# Side-chain edits to a nanobody against a DUF2187 domain

A surface that mixes hydrophobic side chains with charges of both signs poses a double problem: a binder must cover the former without stranding the latter away from water or a partner. The site examined here, a set of strands and adjoining loops on a DUF2187 domain-containing protein from Bacillales, was such a surface. All structures were modelled, and every statement about binding is a prediction drawn from them rather than a measurement.

Target sequence: MTEETEKVSKGKKADVGDTISILSGSEKGKKGRVIVVRDNSVIVELGINPKKDEPIKTVISHKRYKVVK

Starting nanobody (VHH) sequence: QVQLVESGGGSVQAGGSLRLSCAASGSTSNIIAMGWFRQAPGKEREGVAALNVLSGTTYYADSVKGRFTVSLDNAKNTVYLQMNSLKPEDTALYYCAAYVLRRSSRRSLELATYWGQGTQVTVSA

The two are predicted to dock like this:
């Protein structure tokens, strides 16, 4: 497998369903699942709020995450 | 399509312990959280405990903190609820829930919730 140097050019954009890790901000280090891809950002699900029975969602710029496997 | 099977319910004296299990089968790879709810007769269903799969973070109702522990065995897709120091007010039908992201369009996912049939827990004084 060819080694990637993604940090040098453009970061790899996530697809719907990918797991990502947040690189900066108040949620740095958290992992989430991409539920929507937008032009400049993704909407990421970070878990469930069981009191509301709702996903915890946040919007992350394409520059603020990395795709993890 | 996710199926949930609860087990481990039963009758116990106050102060006792029980361990509930909930095994998930079917399309389990997109489960993002699992949790436990309960409903006593004449009361609204309430959330008891939940665990988020990726982060491992847990949530507990105030009434069970320090007494109940939720955990997950990823290899078996099984969530557990260890219930210690049980009280009569813990008597209820306990339901497992799984939160699943499913595709809603070519470019989006949406949340679906699947429920088990429930397992009875009865705590006598």
């Amino acid at each position: 497998m060819t080694e990637e140097t993604e940090k040098v050019s453009k970061g790899k954009k996530a697809d719907v369903g990918d797991t990502i890790s947040i690189l900066s901000g108040s949620e740095k280090g958290k992992k989430g699942r991409v539920i929507v891809v937008r032009d400049n950002s993704v909407i990421v699900e970070l878990g469930i709020n069981p009191k509301k029975d709702e996903p915890i969602k946040t919007v992350i710029s394409h520059k603020r995450y990395k795709v993890v496997k | 399509q996710v199926q949930l099977v609860e087990s481990g319910g039963g009758s116990v004296q106050a102060g006792g312990s029980l361990r509930l299990s909930c095994a998930a089968s079917g399309s389990t790879s997109n489960i993002i959280a699992m949790g436990w709810f309960r409903q006593a007769p004449g009361k609204e269903r309430e959330g008891v405990a939940a665990l988020n799969v990726l982060s491992g973070t847990t949530y507990y109702a105030d009434s069970v903190k320090g007494r109940f522990t939720v955990s997950l065995d990823n290899a078996k897709n099984t969530v557990y609820l260890q219930m210690n120091s049980l009280k009569p007010e813990d008597t209820a039908l306990y339901y497992c829930a799984a939160y699943v992201l499913r595709r809603s369009s070519r470019r989006s996912l949406e949340l679906a919730t699947y429920w088990g049939q429930g397992t009875q827990v009865t705590v006598s004084a």

Residues are numbered sequentially along each chain, not by an antibody scheme. Each mutant was built from the running best, initially the starting nanobody, and compared with it.

## The I35 strand and the I48 loop

Changing N to V at position 52 (CDR2) and L to S at position 109 (CDR3) moved predicted binding downward. Binder N52 had hydrogen-bonded to the backbone of target I48, while binder L109 had rested against target V16 and I35 and paired its backbone with I35. Valine has no polar side chain and serine offers little hydrophobic surface, so either edit could have contributed. The mutant could not be placed reliably and was dropped.

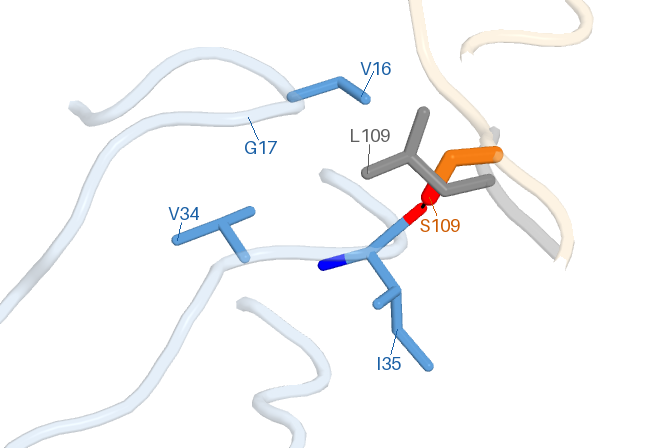
L to S at position 109 near target V16 and I35, with the old side chain gray, the new one orange and target residues blue. Throughout, dashed lines are the polar contacts of just the one model drawn; only those that persist from model to model count as bonds in the text.

In the model, I to Y at position 32 (CDR1), S to R at position 108 and L to A at position 109 (both CDR3) appeared to leave the nanobody better at binding. Binder Y32 exchanged target I48 for G47 and P55 while staying against E45, and binder R108 settled against target V36, which serine had only grazed. Binder A109 gave up target V16 but retained its contact and backbone bond with I35, suggesting that leucine's bulk was dispensable. No edit could be credited alone, and all three entered the running best.

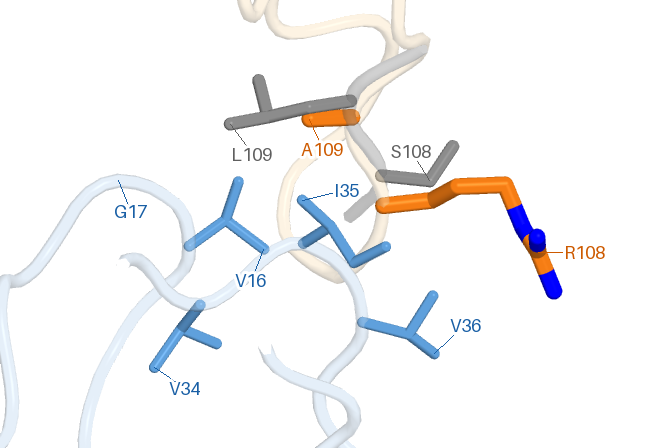
L to A at position 109 and S to R at position 108, with target V16, I35 and V36.

For L to I at position 101 with A to Q at position 109, the forecast was much worse binding. Both CDR3 residues had touched target I35, and binder L101 had also met target R33. Branching closer to the backbone, or a polar amide beside I35, may have spoiled the fit, but no dependable complex emerged to show which.

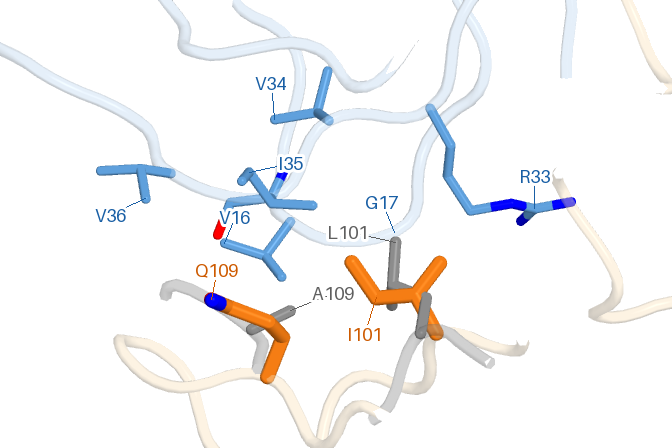
L to I at position 101 and A to Q at position 109, with target V16, R33 and I35.

Replacing L with D at position 54 and Y with W at position 59, both in CDR2, was predicted to stabilize the complex. Binder L54 had lain against target T19, K31 and G32. Aspartate kept T19 and formed a salt bridge with target R33, a plausible gain despite the like charge of target E45 nearby. Binder W59 covered target P50 and K51, as tyrosine had. The running best took both edits.

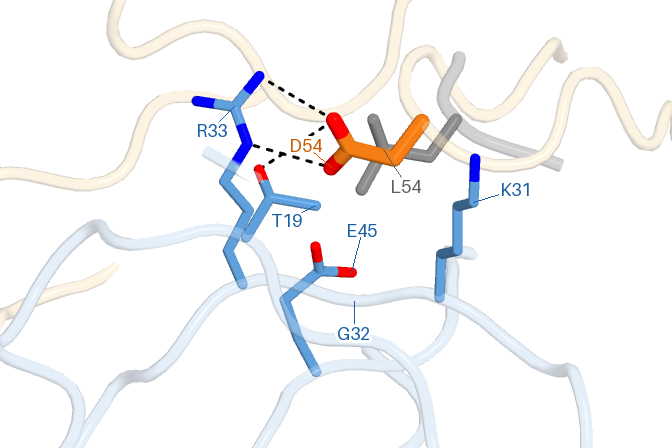
L to D at position 54, with target T19, K31, R33 and E45.

Introducing A to P at position 33 (CDR1) and Y to V at position 99 (CDR3) made predicted binding much weaker. Both original residues had contacted target I48, and the mutant had no trustworthy placement. Proline restricts the backbone and valine lacks tyrosine's reach, so either could have uncovered that isoleucine.

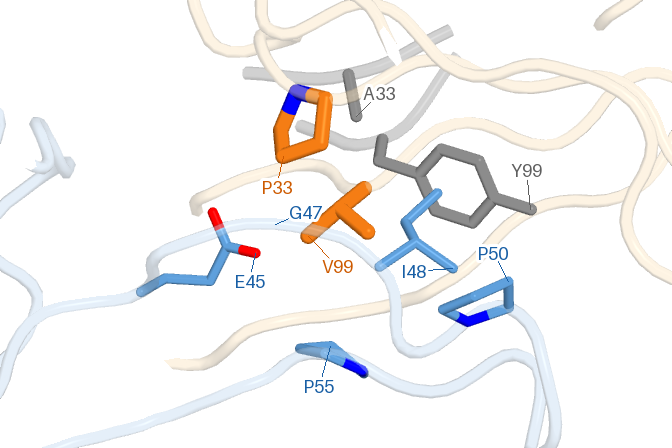
Y to V at position 99 and A to P at position 33, with target I48, P50 and P55.

With V to W at position 53 (CDR2) and A to W at position 109, expected binding went sharply downward. Binder V53 had only brushed target R33, whereas binder A109 had sat within backbone-bonding distance of target I35. A bulky indole may have prevented that close approach, although the binding mode was too uncertain to confirm it.

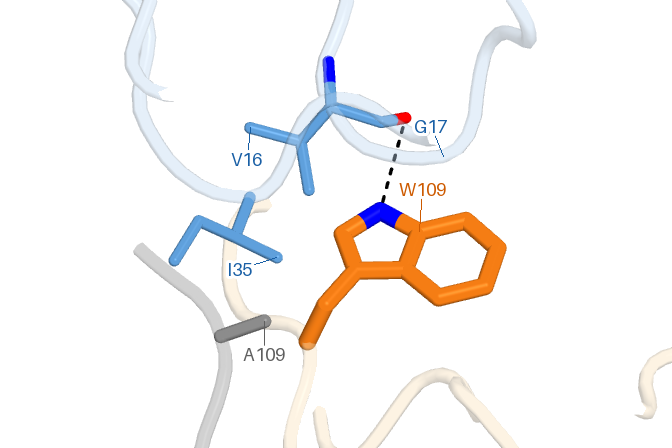
A to W at position 109, with target V16, G17 and I35.

The edits N to L at position 52 and W to Y at position 59 appeared, as modelled, to leave the nanobody worse at binding. Binder L52 still touched target G47 but could not reproduce asparagine's hydrogen bond to the target I48 backbone, a likely cost. Binder Y59 kept target P50 and lost K51, and framework residue F37 of the binder came away from target P50.

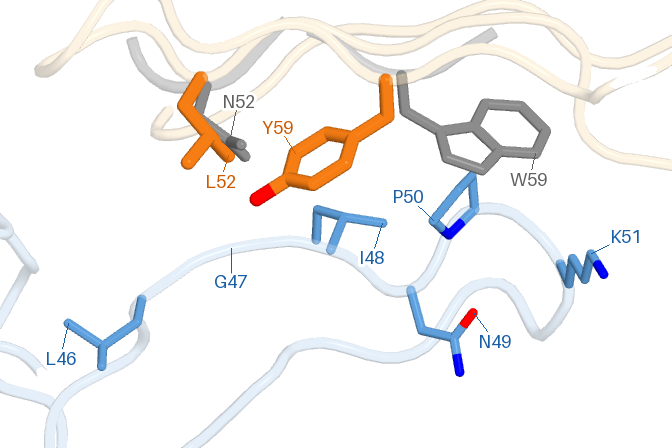
W to Y at position 59 and N to L at position 52, with target G47, I48, P50 and K51.

## CDR3 and the charged margins

The prediction for A to Y at position 33, with R to I at CDR3 positions 103 and 107, was much poorer binding. Binder R103 had hydrogen-bonded to the target V16 backbone, and binder R107 had combined a backbone bond to target V37 with a salt bridge to D39. Isoleucine can supply no polar side-chain contact, and tyrosine may have crowded target I48 where alanine had fitted. The mutant's own placement was unreliable.

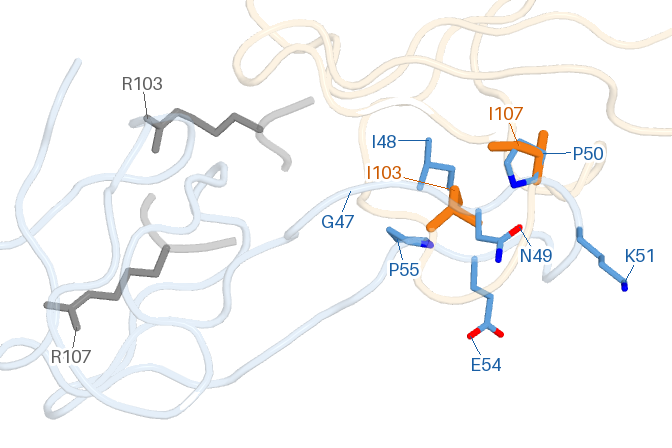
R to I at positions 103 and 107, with the mutant overlaid on the earlier design's pose and target I48, P50, K51 and E54 drawn.

Combining R to L at position 107 with A to Y at position 109 greatly destabilized the modelled complex, and no convincing arrangement was found. Leucine removed the charge that had paired with target D39, while tyrosine put a large ring where alanine had met target I35. Either might have disturbed the backbone pairing between CDR3 and this strand.

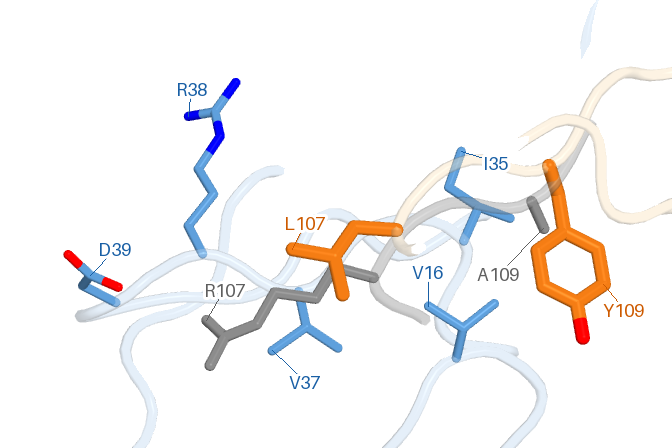
R to L at position 107 and A to Y at position 109, with target I35, V37 and D39.

Together, Y to R at position 32, W to F at position 59 and R to G at position 107 made computed binding much weaker. Binder R32 gained a salt bridge with target E45 but also approached the like charge of target R33, and binder F59 preserved tryptophan's contacts. Binder G107 lost the links to target V37 and D39, and the backbone of binder I31 released target R33. The new salt bridge apparently could not repay these losses.

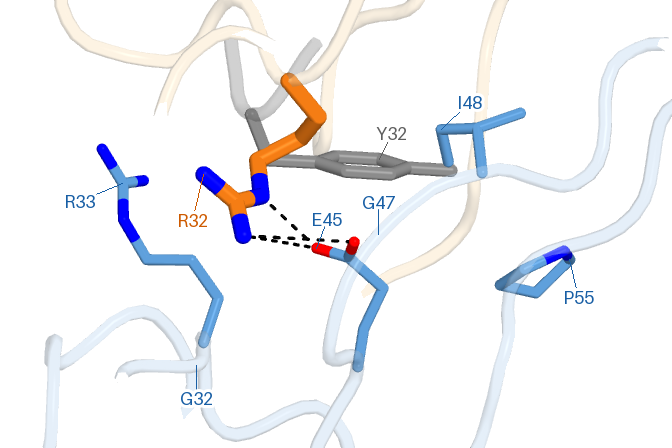
Y to R at position 32, with target R33, E45 and I48.

The single CDR3 edit L to E at position 111 sent predicted binding steeply downward. Leucine had touched target I35 and P55. Glutamate kept P55 and formed a salt bridge with target K57, but lost I35 and came close to target E45. Repulsion and the cost of stripping water from a carboxylate probably outweighed the ion pair.

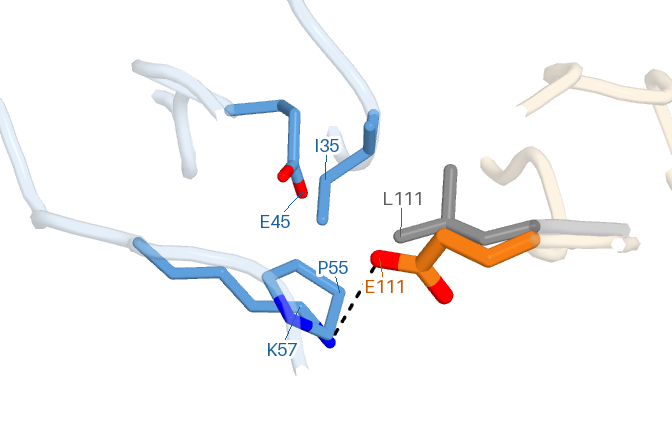
L to E at position 111, with target I35, E45, P55 and K57.

On its own, Y to N at position 99 appeared to leave the modelled nanobody far worse at binding, with no well-defined complex. Tyrosine had lain against target I48. Along with the earlier valine mutant, this suggested that the position needed a large side chain to cover that residue or support CDR3.

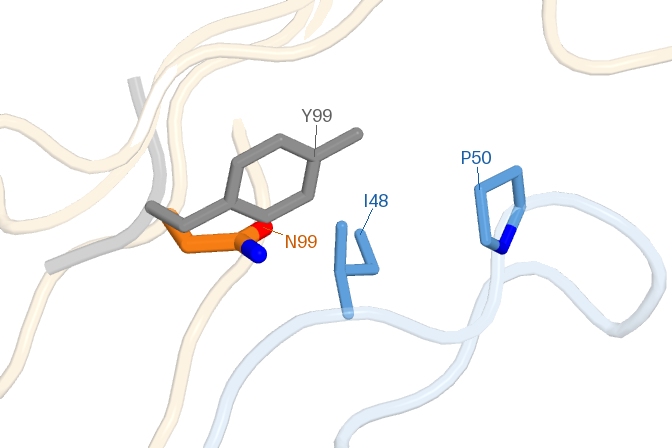
Y to N at position 99, with target I48 and P50.

For I to D at position 31 (CDR1), R to H at position 106 (CDR3) and R to K at position 107, the model indicated much worse binding. Binder I31 had bonded to target R33 through its backbone, and binder R106 had scarcely reached target V16. Lysine preserved the charge that binder R107 had offered target D39, though not its geometry. Without a credible placement, the cause remained unresolved.

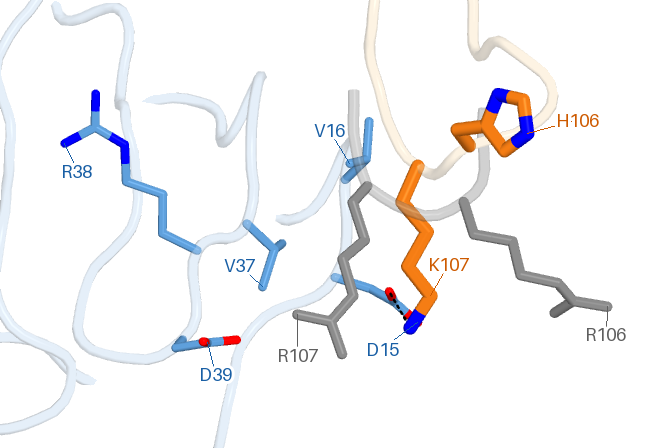
R to K at position 107 and R to H at position 106, with target V16, V37 and D39.

## The face around E45 and P50

Tested alone, W to F at position 59 left the predicted stability of the complex about the same. Phenylalanine retained target P50 and relinquished K51, while binder Y32 picked up target I48. A smaller ring thus seemed sufficient against the proline, though the running best kept tryptophan.

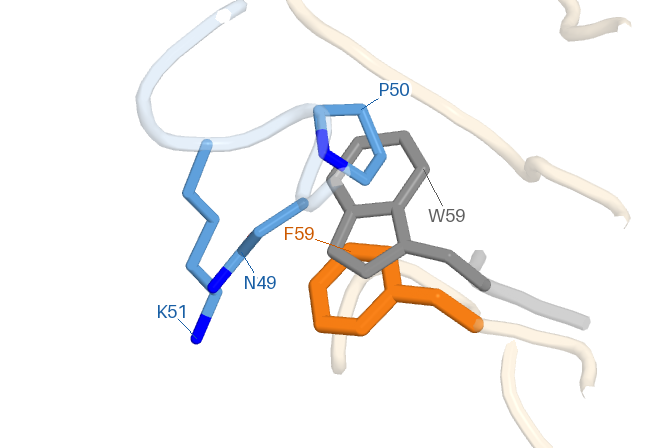
W to F at position 59, with target N49, P50 and K51.

The combination of Y to I at position 32, A to P at position 50 (CDR2) and L to I at position 101 made expected binding much weaker. Each retained a partner: binder I32 touched target E45, binder P50 touched target P50, and binder I101 touched target I35. Both isoleucines also moved against target R33, which lost its hydrogen bond to the binder I31 backbone and some contact with binder D54. Disturbance around that arginine was one possible explanation.

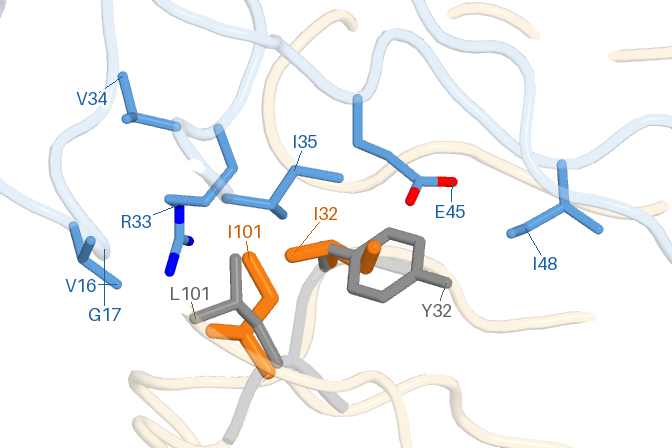
L to I at position 101 and Y to I at position 32, with target R33, I35 and E45.

With N to Y at position 52, R to Q at position 103 and R to N at position 106, predicted binding fell steeply. The edits replaced the side chains bonded to the backbones of target I48 and V16, along with a marginal contact to V16. Tyrosine may have been too large beside target G47, but the model could not settle on a binding mode.

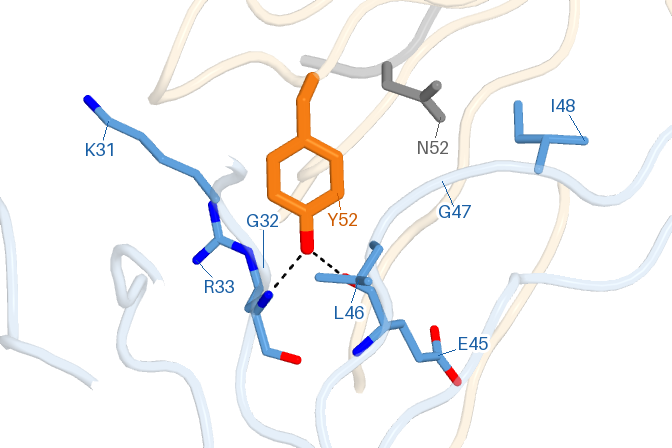
N to Y at position 52, with target E45, G47 and I48.

By itself, N to S at position 52 appeared in the model to leave the nanobody far better at binding. Serine gave up asparagine's contacts with target G47 and the I48 backbone, and hydrogen-bonded to target E45 instead. Binder Y32 gained target I48 and P55, and binder A50 gained target I48, although contacts with target K51, V16 and I35 were shed elsewhere. A small polar residue probably let the surfaces close while satisfying E45, which valine, leucine and tyrosine may have been unable to do. This mutant became the running best.

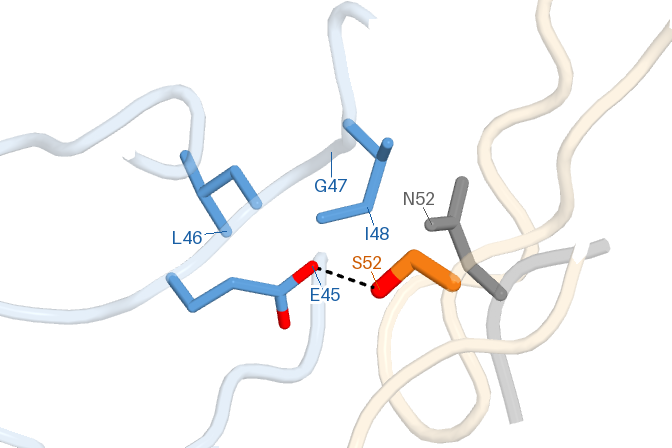
N to S at position 52, with target E45, L46, G47 and I48.

## Side chains at the rim

For R to T at position 106, the expectation was worse binding. Both residues made only glancing contact with target V16, so local contacts did not explain the result. Elsewhere, binder Y32 and A50 lost target I48 and the binder I31 backbone lost target R33, hinting at an indirect shift.

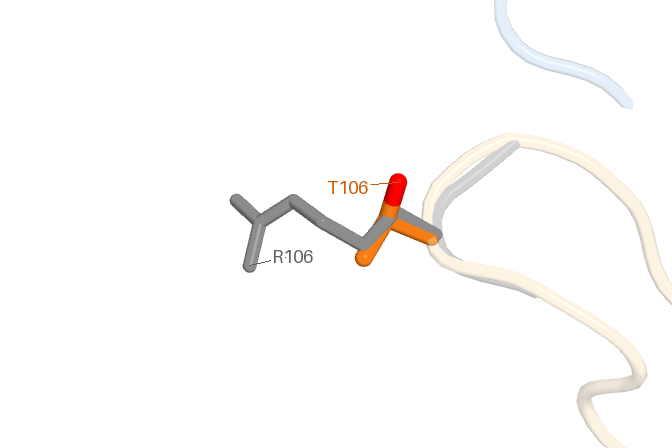
R to T at position 106, with no target residue near enough to be drawn.

The edit I to F at position 31 was predicted to destabilize the complex greatly. The backbone hydrogen bond to target R33 survived, and the ring found no partner on the target. Binder Y32 and A50 again lost target I48, and binder D54 lost target G32. The isoleucine may have helped to shape CDR1, which would also fit the earlier aspartate mutant.

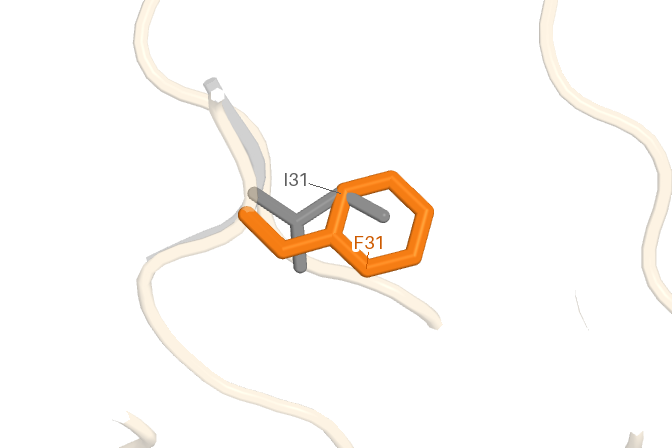
I to F at position 31, with no target residue within drawing range.

## Requirements of the site

The best design overall was the mutant that introduced S52, and it also carried Y32, D54, W59, R108 and A109. Its interface was modelled with confidence, and its predicted binding was far better than that of the starting nanobody.

Final nanobody sequence: QVQLVESGGGSVQAGGSLRLSCAASGSTSNIYAMGWFRQAPGKEREGVAALSVDSGTTWYADSVKGRFTVSLDNAKNTVYLQMNSLKPEDTALYYCAAYVLRRSSRRRAELATYWGQGTQVTVSA

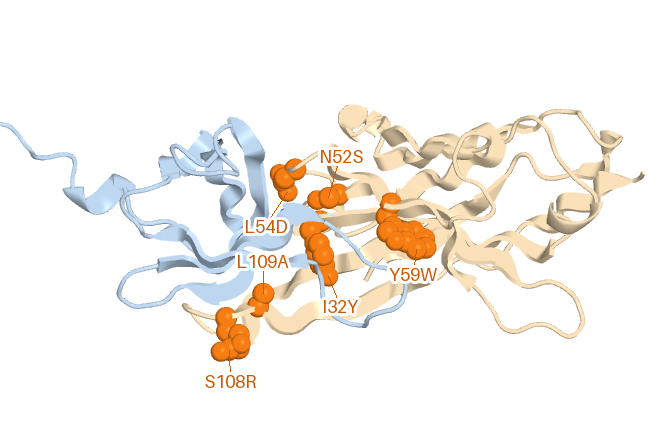
The whole final complex, with the target pale blue, the binder pale orange and side chains that differ from the start as orange spheres.

The predictions favored hydrophobic cover for target I48, P50 and P55, supplied by binder Y32, A33, A50, Y99 and L111 and by an aromatic ring at position 59. They favored a small hydrogen-bonding residue at position 52, facing target E45. Along target I35 to D39, they favored backbone pairing with CDR3, with alanine at position 109 and arginine at position 107, while binder D54 and L101 and the CDR1 backbone engaged target R33. The preferences at positions 32, 33, 50, 54, 101, 107 and 109 rested on combined edits and were less certain.

The clearest things to avoid were a small polar residue at position 99, an acid at position 111, phenylalanine at position 31 and threonine at position 106. Large rings at positions 33, 52 and 109 also appeared only in mutants predicted to bind much worse. New salt bridges did not ensure a gain, and the predictions favored preserving the close fit around target I48 and I35, including the rim residues that seemed to support it.